# Editing a minibinder against a histidine triad nucleotide-binding protein

The target was a histidine triad nucleotide-binding protein from Alphaproteobacteria.

Target sequence: MIDIRNYNNENIFAKILRQEIPSKKIFENEYAYAFKDINPQAPIHVLIIPKKPFCSFADFSEKADEKFIFQFIRSINLIVKKLELKEGYRLITNIGKHGGQEVPHLHFHLLSGKSIGKMVSA

Starting binder sequence: GEEEEARELFEFLVRARRETGVFGEEARYLYEQYRQSSDPEERRRVLEALRELAAEAEEELRQ

Predicted complex (target, then binder):
């Protein structure tokens, strides 16, 4: 069962931020790190993570200070602009068991390059 | 060898995901990293991460 509030420093995204395992960087600033998903589900599939140890969107919304929240959200738009996603995109974050969250570090999937399909599978 | 070990760890983690609901995304990421890497040092680090994840999954399944 995934813990969405008690951060475990040994998850793969923490390791990526520490450069202990490799990633293909798309964008980085003080607040956000974005990299290519190694198993893409669309022609564009980027993972966007905060550079601080937030377990989930729930954890982030409760614990992050106002400046971090503002700048991280703005960073998402900077990434969208860098990738020139003029036809639109889908931004997904999964929270907890019902959301299907498996990695306990807040991450957003940015999907584009084709129609992404229905909101949920039947 | 190490390639067979990596595959076996991945397959175990996929099975563990069925019972626990977790480990699958991390296992797929790490295994694909292992398969794509041509750098022996990177492969070793990624294999170590797979071993650690599998150990965590074994502990979770015991509970």
């Amino acid at each position: 069962m995934i813990d969405i509030r008690n951060y475990n420093n040994e998850n793969i995204f923490a390791k990526i931020l520490r450069q202990e395992i490799p990633s293909k960087k798309i964008f980085e600033n003080e607040y956000a790190y974005a990299f290519k998903d190694i198993n893409p589900q669309a022609p564009i599939h980027v993972l966007i993570i905060p550079k601080k140890p937030f377990c989930s969107f729930a954890d982030f919304s409760e614990k992050a200070d106002e400046k971090f929240i503002f700048q991280f959200i703005r960073s998402i738009n900077l990434i969208v602009k860098k990738l020139e996603l003029k036809e639109g995109y889908r931004l997904i974050t999964n929270i907890g068991k019902h959301g299907g969250q498996e990695v306990p570090h807040l991450h957003f999937h940015l999907l584009s390059g084709k129609s992404i399909g229905k909101m949920v599978s039947a | 060898g190490e390639e067979e070990e990596a595959r076996e760890l991945f397959e175990f983690l996929v099975r563990a995901r069925r019972e626990t609901g977790v480990f699958g995304e991390e296992a797929r990421y790490l295994y694909e990293q292992y398969r794509q890497s041509s750098d022996p040092e990177e492969r070793r680090r990624v294999l170590e991460a797979l071993r650690e994840l599998a150990a965590e999954a074994e502990e979770e399944l015991r509970q």

All structures and outcomes below were computed predictions, and none was confirmed by experiment.

## 1. p.Glu32Tyr

The edit p.Glu32Tyr, in binder helix 2, weakened predicted binding relative to the starting design. Like glutamate, tyrosine lay against target Ile38 and Asn39, and binder Tyr29 gained a hydrogen bond to the backbone of target Pro22. These contacts did not explain the decline, and the starting design was kept.

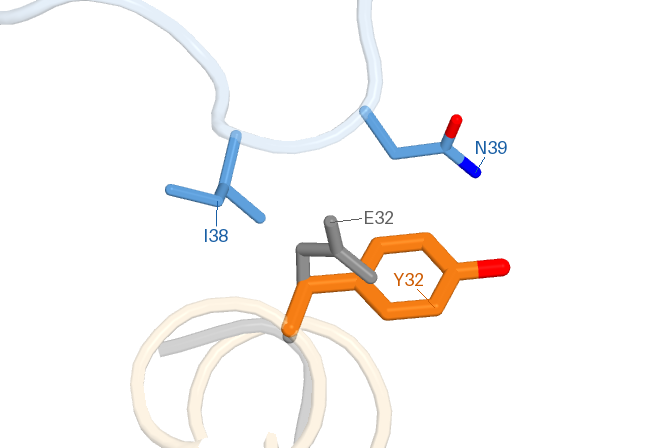
The p.Glu32Tyr site, with the old side chain in gray, the new one in orange, and target Ile38 and Asn39 in blue. The close-ups each come from a single predicted structure, whose polar contacts are dashed; some don't hold up in repeat predictions, and the text doesn't count them.

## 2. p.Glu25His

With p.Glu25His in helix 2, the variant ranked far lower. Glutamate had rested against target Glu102 and Val103, bonding to Glu102 through its own backbone. Histidine still formed a hydrogen bond to Glu102 but left Val103, and binder Gly24 and Glu60 lost their bonds to target Glu102 and Met1, respectively. The ring may have fitted poorly at the start of the helix.

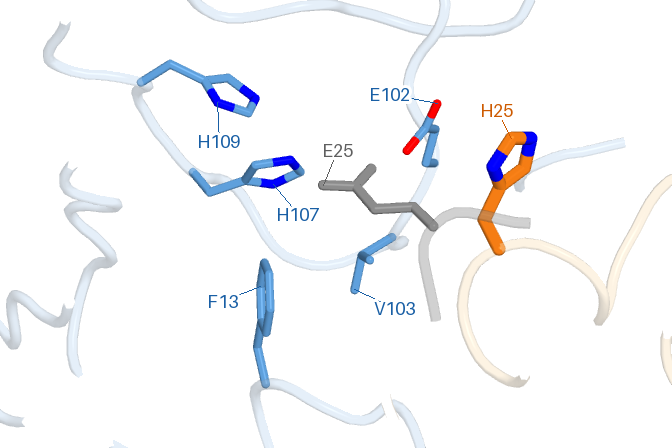
The p.Glu25His site with target Phe13, Glu102, Val103, His107 and His109.

## 3. p.Arg45Tyr

Predicted affinity was far lower after p.Arg45Tyr in helix 3. Arginine had made a hydrogen bond to the backbone of target Glu20, a task suited to its long, flexible side chain. The variant could not be placed reliably on the target, so loss of that bond was only a possible cause.

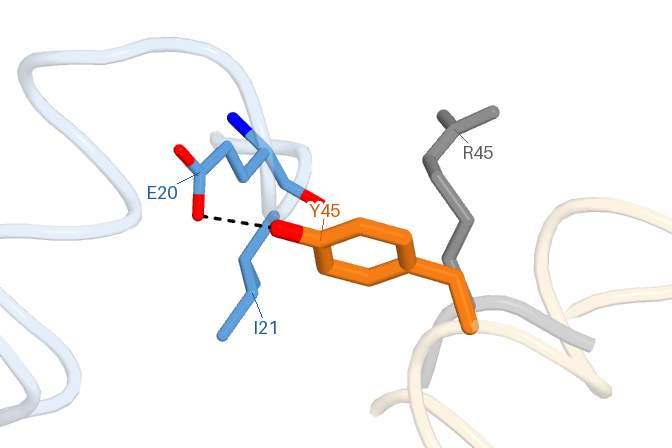
The edit p.Arg45Tyr beside target Glu20 and Ile21.

## 4. p.Glu26Gly and p.Leu30Met

Together, the helix 2 edits p.Glu26Gly and p.Leu30Met were predicted to impair binding. Binder Glu26 had bonded to the backbone of target Ile12 and pressed against Ile12 and Val103, which glycine only grazed. Methionine kept leucine's contact with target Ile12 but lost Ile21. Poorer coverage of these hydrophobic residues, or glycine's tendency to loosen helices, could have been responsible, but neither edit was tested alone.

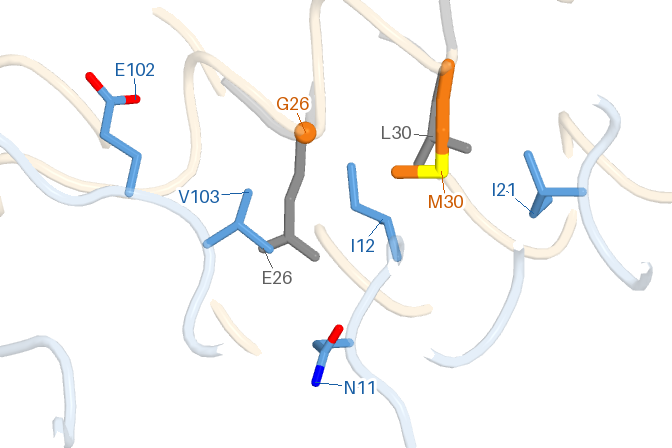
The edits p.Glu26Gly and p.Leu30Met with target Asn11, Ile12, Ile21, Glu102 and Val103.

## 5. p.Thr20Asp

The variant carrying p.Thr20Asp in helix 1 ranked lower. Threonine had only brushed target Met1, and aspartate brushed Met1 and Ile2. The clearer changes were at target Glu102, which lost its salt bridge with binder Arg17 and its hydrogen bonds from the backbones of binder Gly24 and Glu25. The added negative charge may have disturbed the site holding this acidic residue.

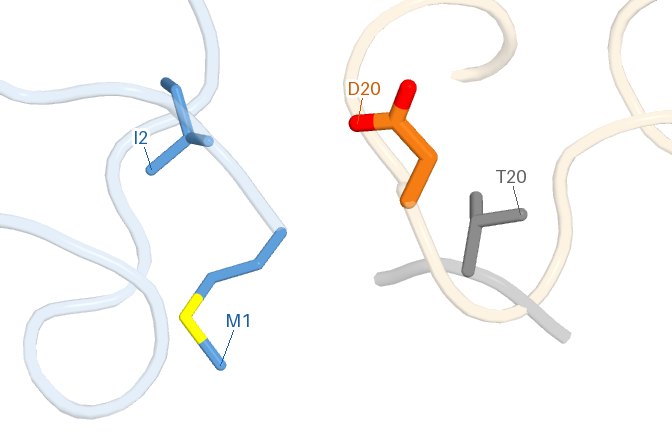
The edit p.Thr20Asp near target Met1 and Ile2.

## 6. p.Glu32Leu

Predicted binding became far weaker with p.Glu32Leu in helix 2. Glutamate had contacted target Ile38 and Asn39, and leucine would ordinarily suit an isoleucine neighbor. No dependable binding geometry emerged, however, so contacts could not explain the result.

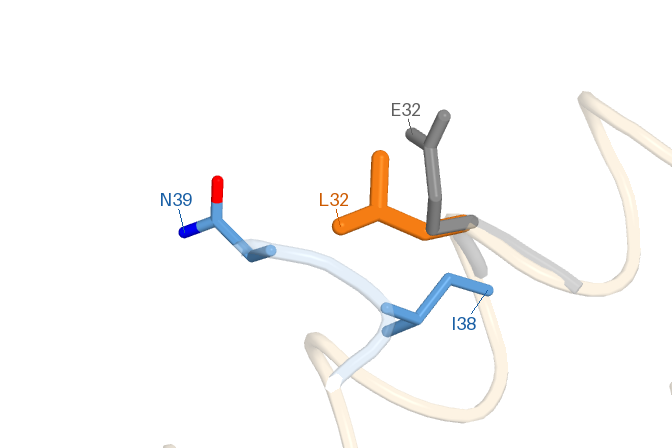
The p.Glu32Leu site with target Ile38 and Asn39.

## 7. p.Thr20Ser

The helix 1 edit p.Thr20Ser lowered predicted affinity greatly. A faint contact with target Met1 became a hydrogen bond between the two backbones. Meanwhile, binder Gly24 lost its bond to target Glu102, binder Glu60 lost its bond to Met1, and binder Glu32 left target Asn39. Both replacements of Thr20 broke the Gly24 bond, suggesting that threonine helped shape the turn into helix 2.

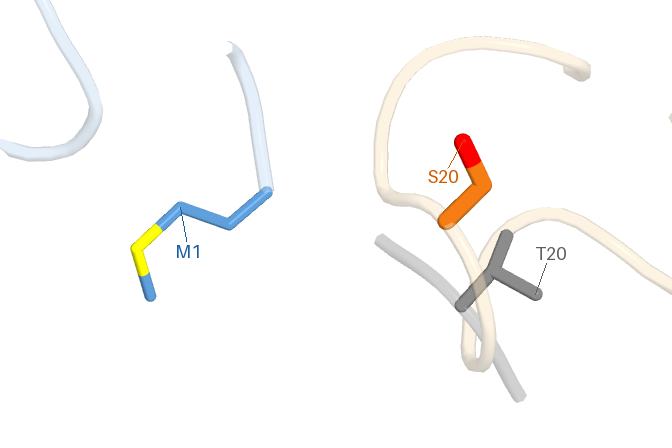
The edit p.Thr20Ser near target Met1, with the old binder superimposed on the new pose.

## 8. p.Glu25Gln

In helix 2, p.Glu25Gln was predicted to impair binding. Glutamine preserved the backbone hydrogen bond to target Glu102 and the packing against Glu102 and Val103. Elsewhere, binder Glu26 left Val103, and binder Glu60 lost its bond to target Met1. Because glutamine resembles glutamate in shape but is neutral, the charge itself may have mattered.

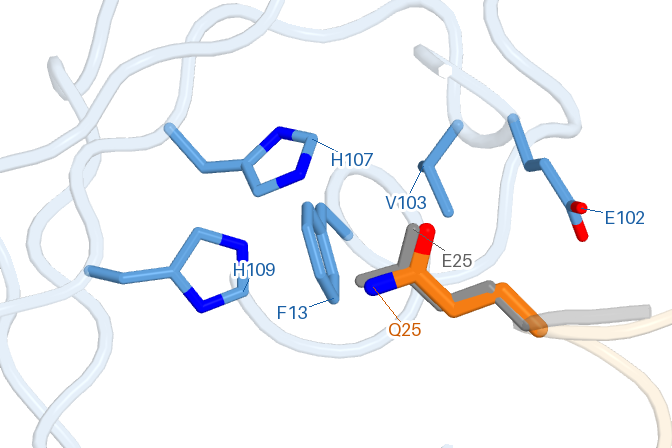
The edit p.Glu25Gln among target Phe13, Glu102, Val103, His107 and His109.

## 9. p.Glu25Ile and p.Arg28His

A variant combining p.Glu25Ile and p.Arg28His in helix 2 ranked far lower. The backbones of the original residues had bonded to target Glu102 and Asn39, respectively, but the new complex was too uncertain for its contacts to be read. The result agreed with the earlier sensitivity of binder position 25, although either edit could have contributed.

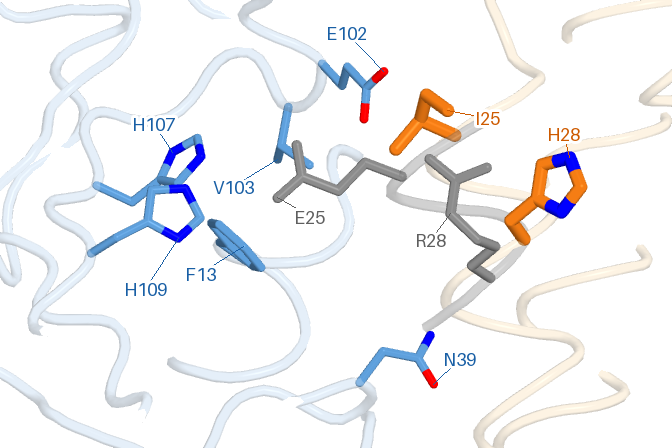
The edits p.Glu25Ile and p.Arg28His with target residues including Asn39, Glu102 and Val103.

## 10. p.Gln33Lys

Predicted affinity was essentially unchanged by p.Gln33Lys in helix 2. Lysine kept glutamine's contacts with target Pro22 and Ile38 but lost its hydrogen bond to the Pro22 backbone. Binder Tyr29 bonded there instead, gaining target Ile21 while losing Phe35. Gains and losses may have cancelled, and the starting sequence remained the best design so far.

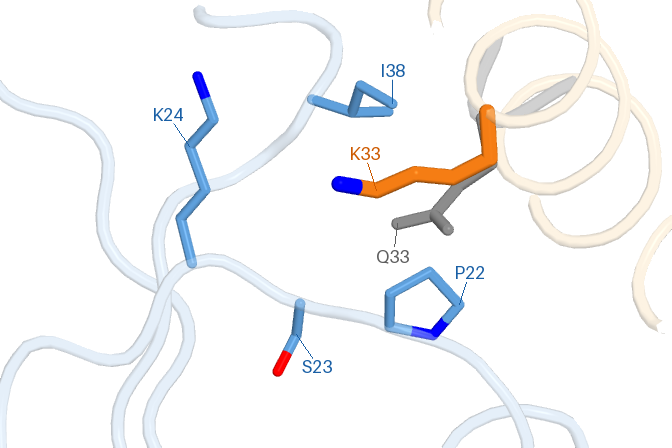
The p.Gln33Lys site with target Pro22, Ser23, Lys24 and Ile38.

## 11. p.Arg28Lys and p.Glu56Gln

Pairing p.Arg28Lys in helix 2 with p.Glu56Gln in helix 3 strengthened predicted binding. Lysine retained arginine's backbone hydrogen bond to target Asn39. Glutamine, like glutamate, grazed target Asn8, and it also brushed Glu10. Removing a negative charge near Glu10 may have eased repulsion, but the contacts changed little and neither edit could be credited separately. Both were carried forward in the new best design so far.

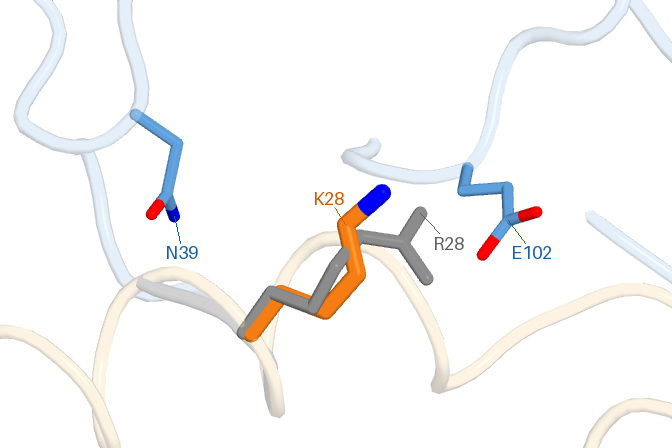
The edit p.Arg28Lys with target Asn39 and Glu102.

## 12. p.Arg17Tyr and p.Val22Asp

Adding p.Arg17Tyr in helix 1 and p.Val22Asp in the following loop was predicted to impair binding severely. Arginine had formed a salt bridge with target Glu102, and valine had lain against target Ile2. The variant had no reliable placement. Removing a charge partner and putting an acid beside a hydrophobic residue were both plausible causes, and the pair was discarded.

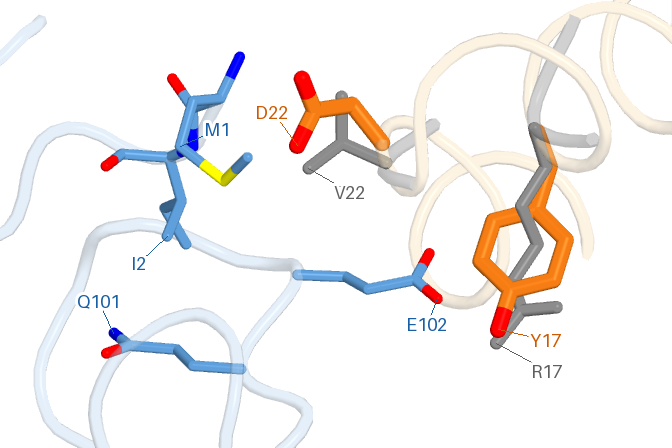
The edits p.Arg17Tyr and p.Val22Asp, with the variant superimposed on the earlier design's pose beside target Met1, Ile2, Gln101 and Glu102.

## 13. p.Glu32Lys and p.Gln36Lys

With p.Glu32Lys and p.Gln36Lys in helix 2, the variant ranked about level with the best design so far. Binder Lys32 stayed against target Ile38 and bonded to its backbone but left Asn39, while binder Lys36 touched Ile38 more lightly than glutamine had. Binder Tyr29 again gained target Ile21 and the Pro22 bond while losing Phe35. The exchanges apparently balanced, and neither edit was kept.

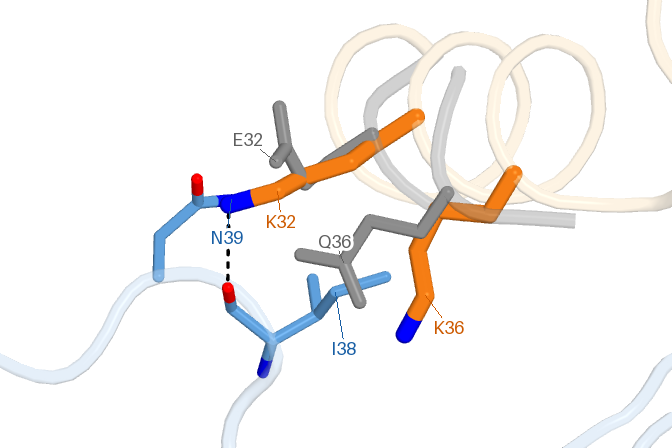
The edits p.Glu32Lys and p.Gln36Lys beside target Ile38 and Asn39.

## 14. p.Gln33Ala

Predicted affinity was far higher after p.Gln33Ala in helix 2. Alanine gave up glutamine's hydrogen bond to the target Pro22 backbone and only skimmed Pro22 and Ile38. Binder Tyr29 took over the bond and reached target Ile21, as in variants 10 and 13, but this time also kept Phe35. The small side chain probably left room for the tyrosine, one helical turn away, to make all these contacts at once. This variant became the best design so far.

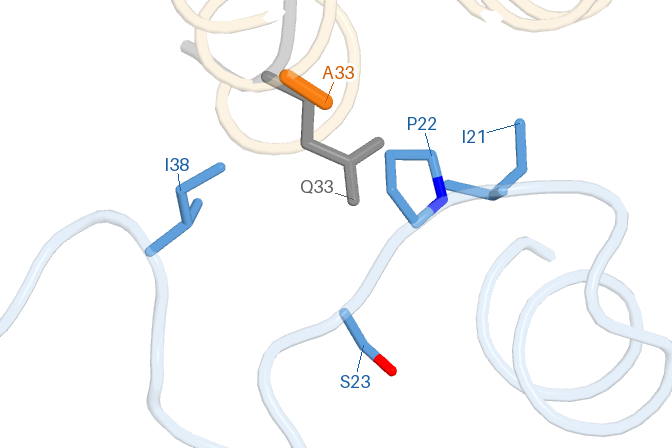
The p.Gln33Ala site with target Ile21, Pro22, Ser23 and Ile38.

## 15. p.Phe23Leu

The loop edit p.Phe23Leu made predicted binding far weaker. Phenylalanine had scarcely reached target Glu102, and leucine made no consistent target contact. Yet binder Arg17 lost its salt bridge to Glu102, and binder Val22 and Glu26 left target Ile2 and Val103, respectively. The aromatic ring may have braced the loop and positioned these neighbors. Phenylalanine was retained.

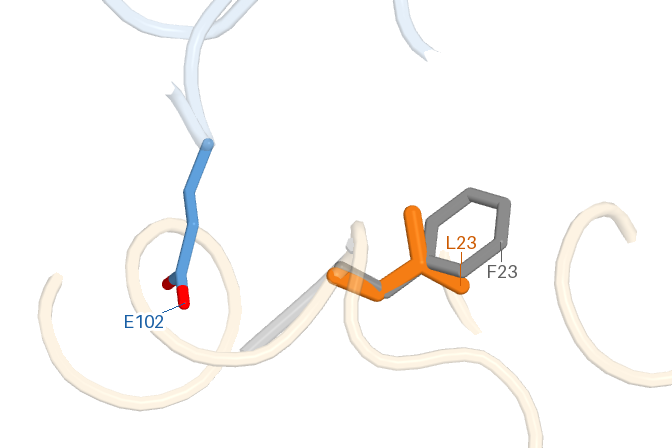
The edit p.Phe23Leu near target Glu102.

## 16. p.Glu32Arg

The variant with p.Glu32Arg in helix 2 ranked lower and was set aside. Arginine kept glutamate's contact with target Ile38 and added a hydrogen bond to Asn39, while binder Val22 lost target Ile2. The local contacts did not explain the decline, although the more distant loss may have contributed.

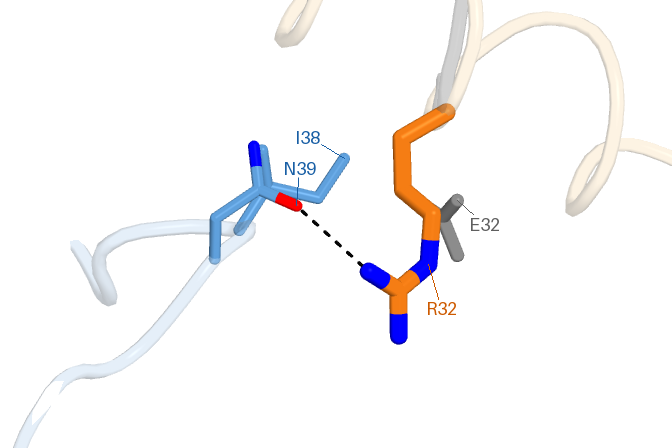
The p.Glu32Arg site with target Ile38 and Asn39.

## 17. p.Ala33Val and p.Glu42Leu

Combining p.Ala33Val in helix 2 with p.Glu42Leu in helix 3 lowered predicted affinity. Valine met target Pro22 more fully than alanine had, and leucine kept glutamate's contact with the same proline. However, binder Glu26, Tyr29 and Gln36 lost target Val103, Phe35 and Ile38, respectively. The branched valine may have crowded Tyr29, but its effect could not be separated from leucine's. Neither edit was kept.

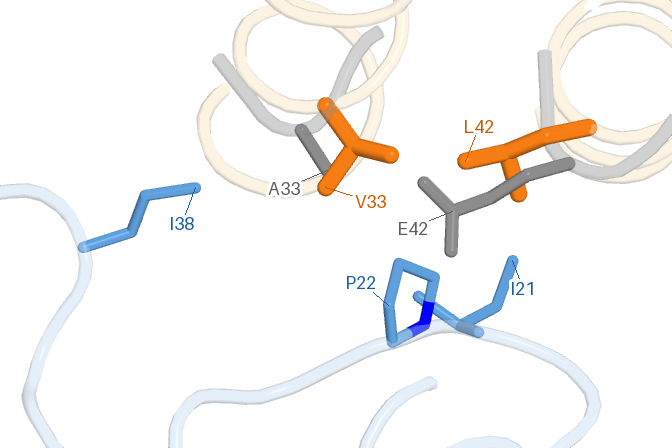
The edits p.Ala33Val and p.Glu42Leu with target Ile21, Pro22 and Ile38.

## The final design and the target's preferences

Variant 14, carrying p.Arg28Lys, p.Gln33Ala and p.Glu56Gln, was the best overall. It ranked far higher than the starting design, and its interface was predicted with confidence.

Final binder sequence: GEEEEARELFEFLVRARRETGVFGEEAKYLYEAYRQSSDPEERRRVLEALRELAAQAEEELRQ

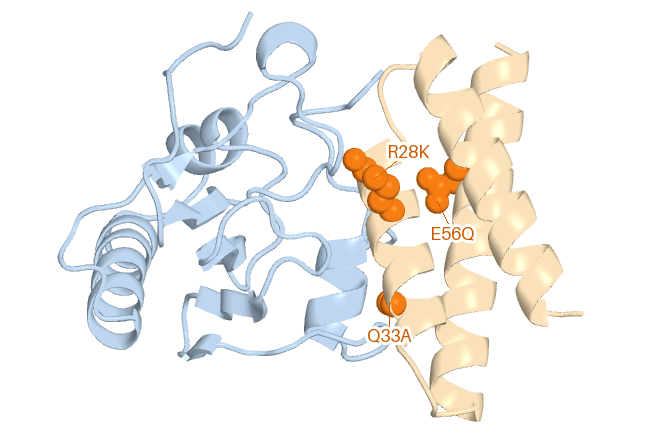
The final complex, with the target in pale blue, the binder in pale orange, and side chains that differ from the start as orange spheres.

The predictions favored a hydrophobic center on binder helix 2. Its Tyr29, never itself edited, lay against target Ile12, Ile16, Ile21, Phe35 and Ile38 and bonded to the Pro22 backbone. Binder Glu26 and Leu30 covered neighboring surface, and a small alanine ranked highest at position 33.

Around this center, the predictions favored holding target Glu102 with the positive charge of binder Arg17 and the backbones of binder Gly24 and Glu25. The preferred binder also had hydrophobic Val22 against target Ile2, a long hydrogen bond donor, Arg45, at the target Glu20 backbone, and Lys28 and Gln56 as a pair.

The predictions argued against replacing binder Glu25, or exchanging binder Glu32 for tyrosine, leucine or arginine; lysine there was tolerated alongside Lys36. They also disfavored the edits to binder Thr20 and Phe23, which hardly touched the target but appeared to support the residues that did.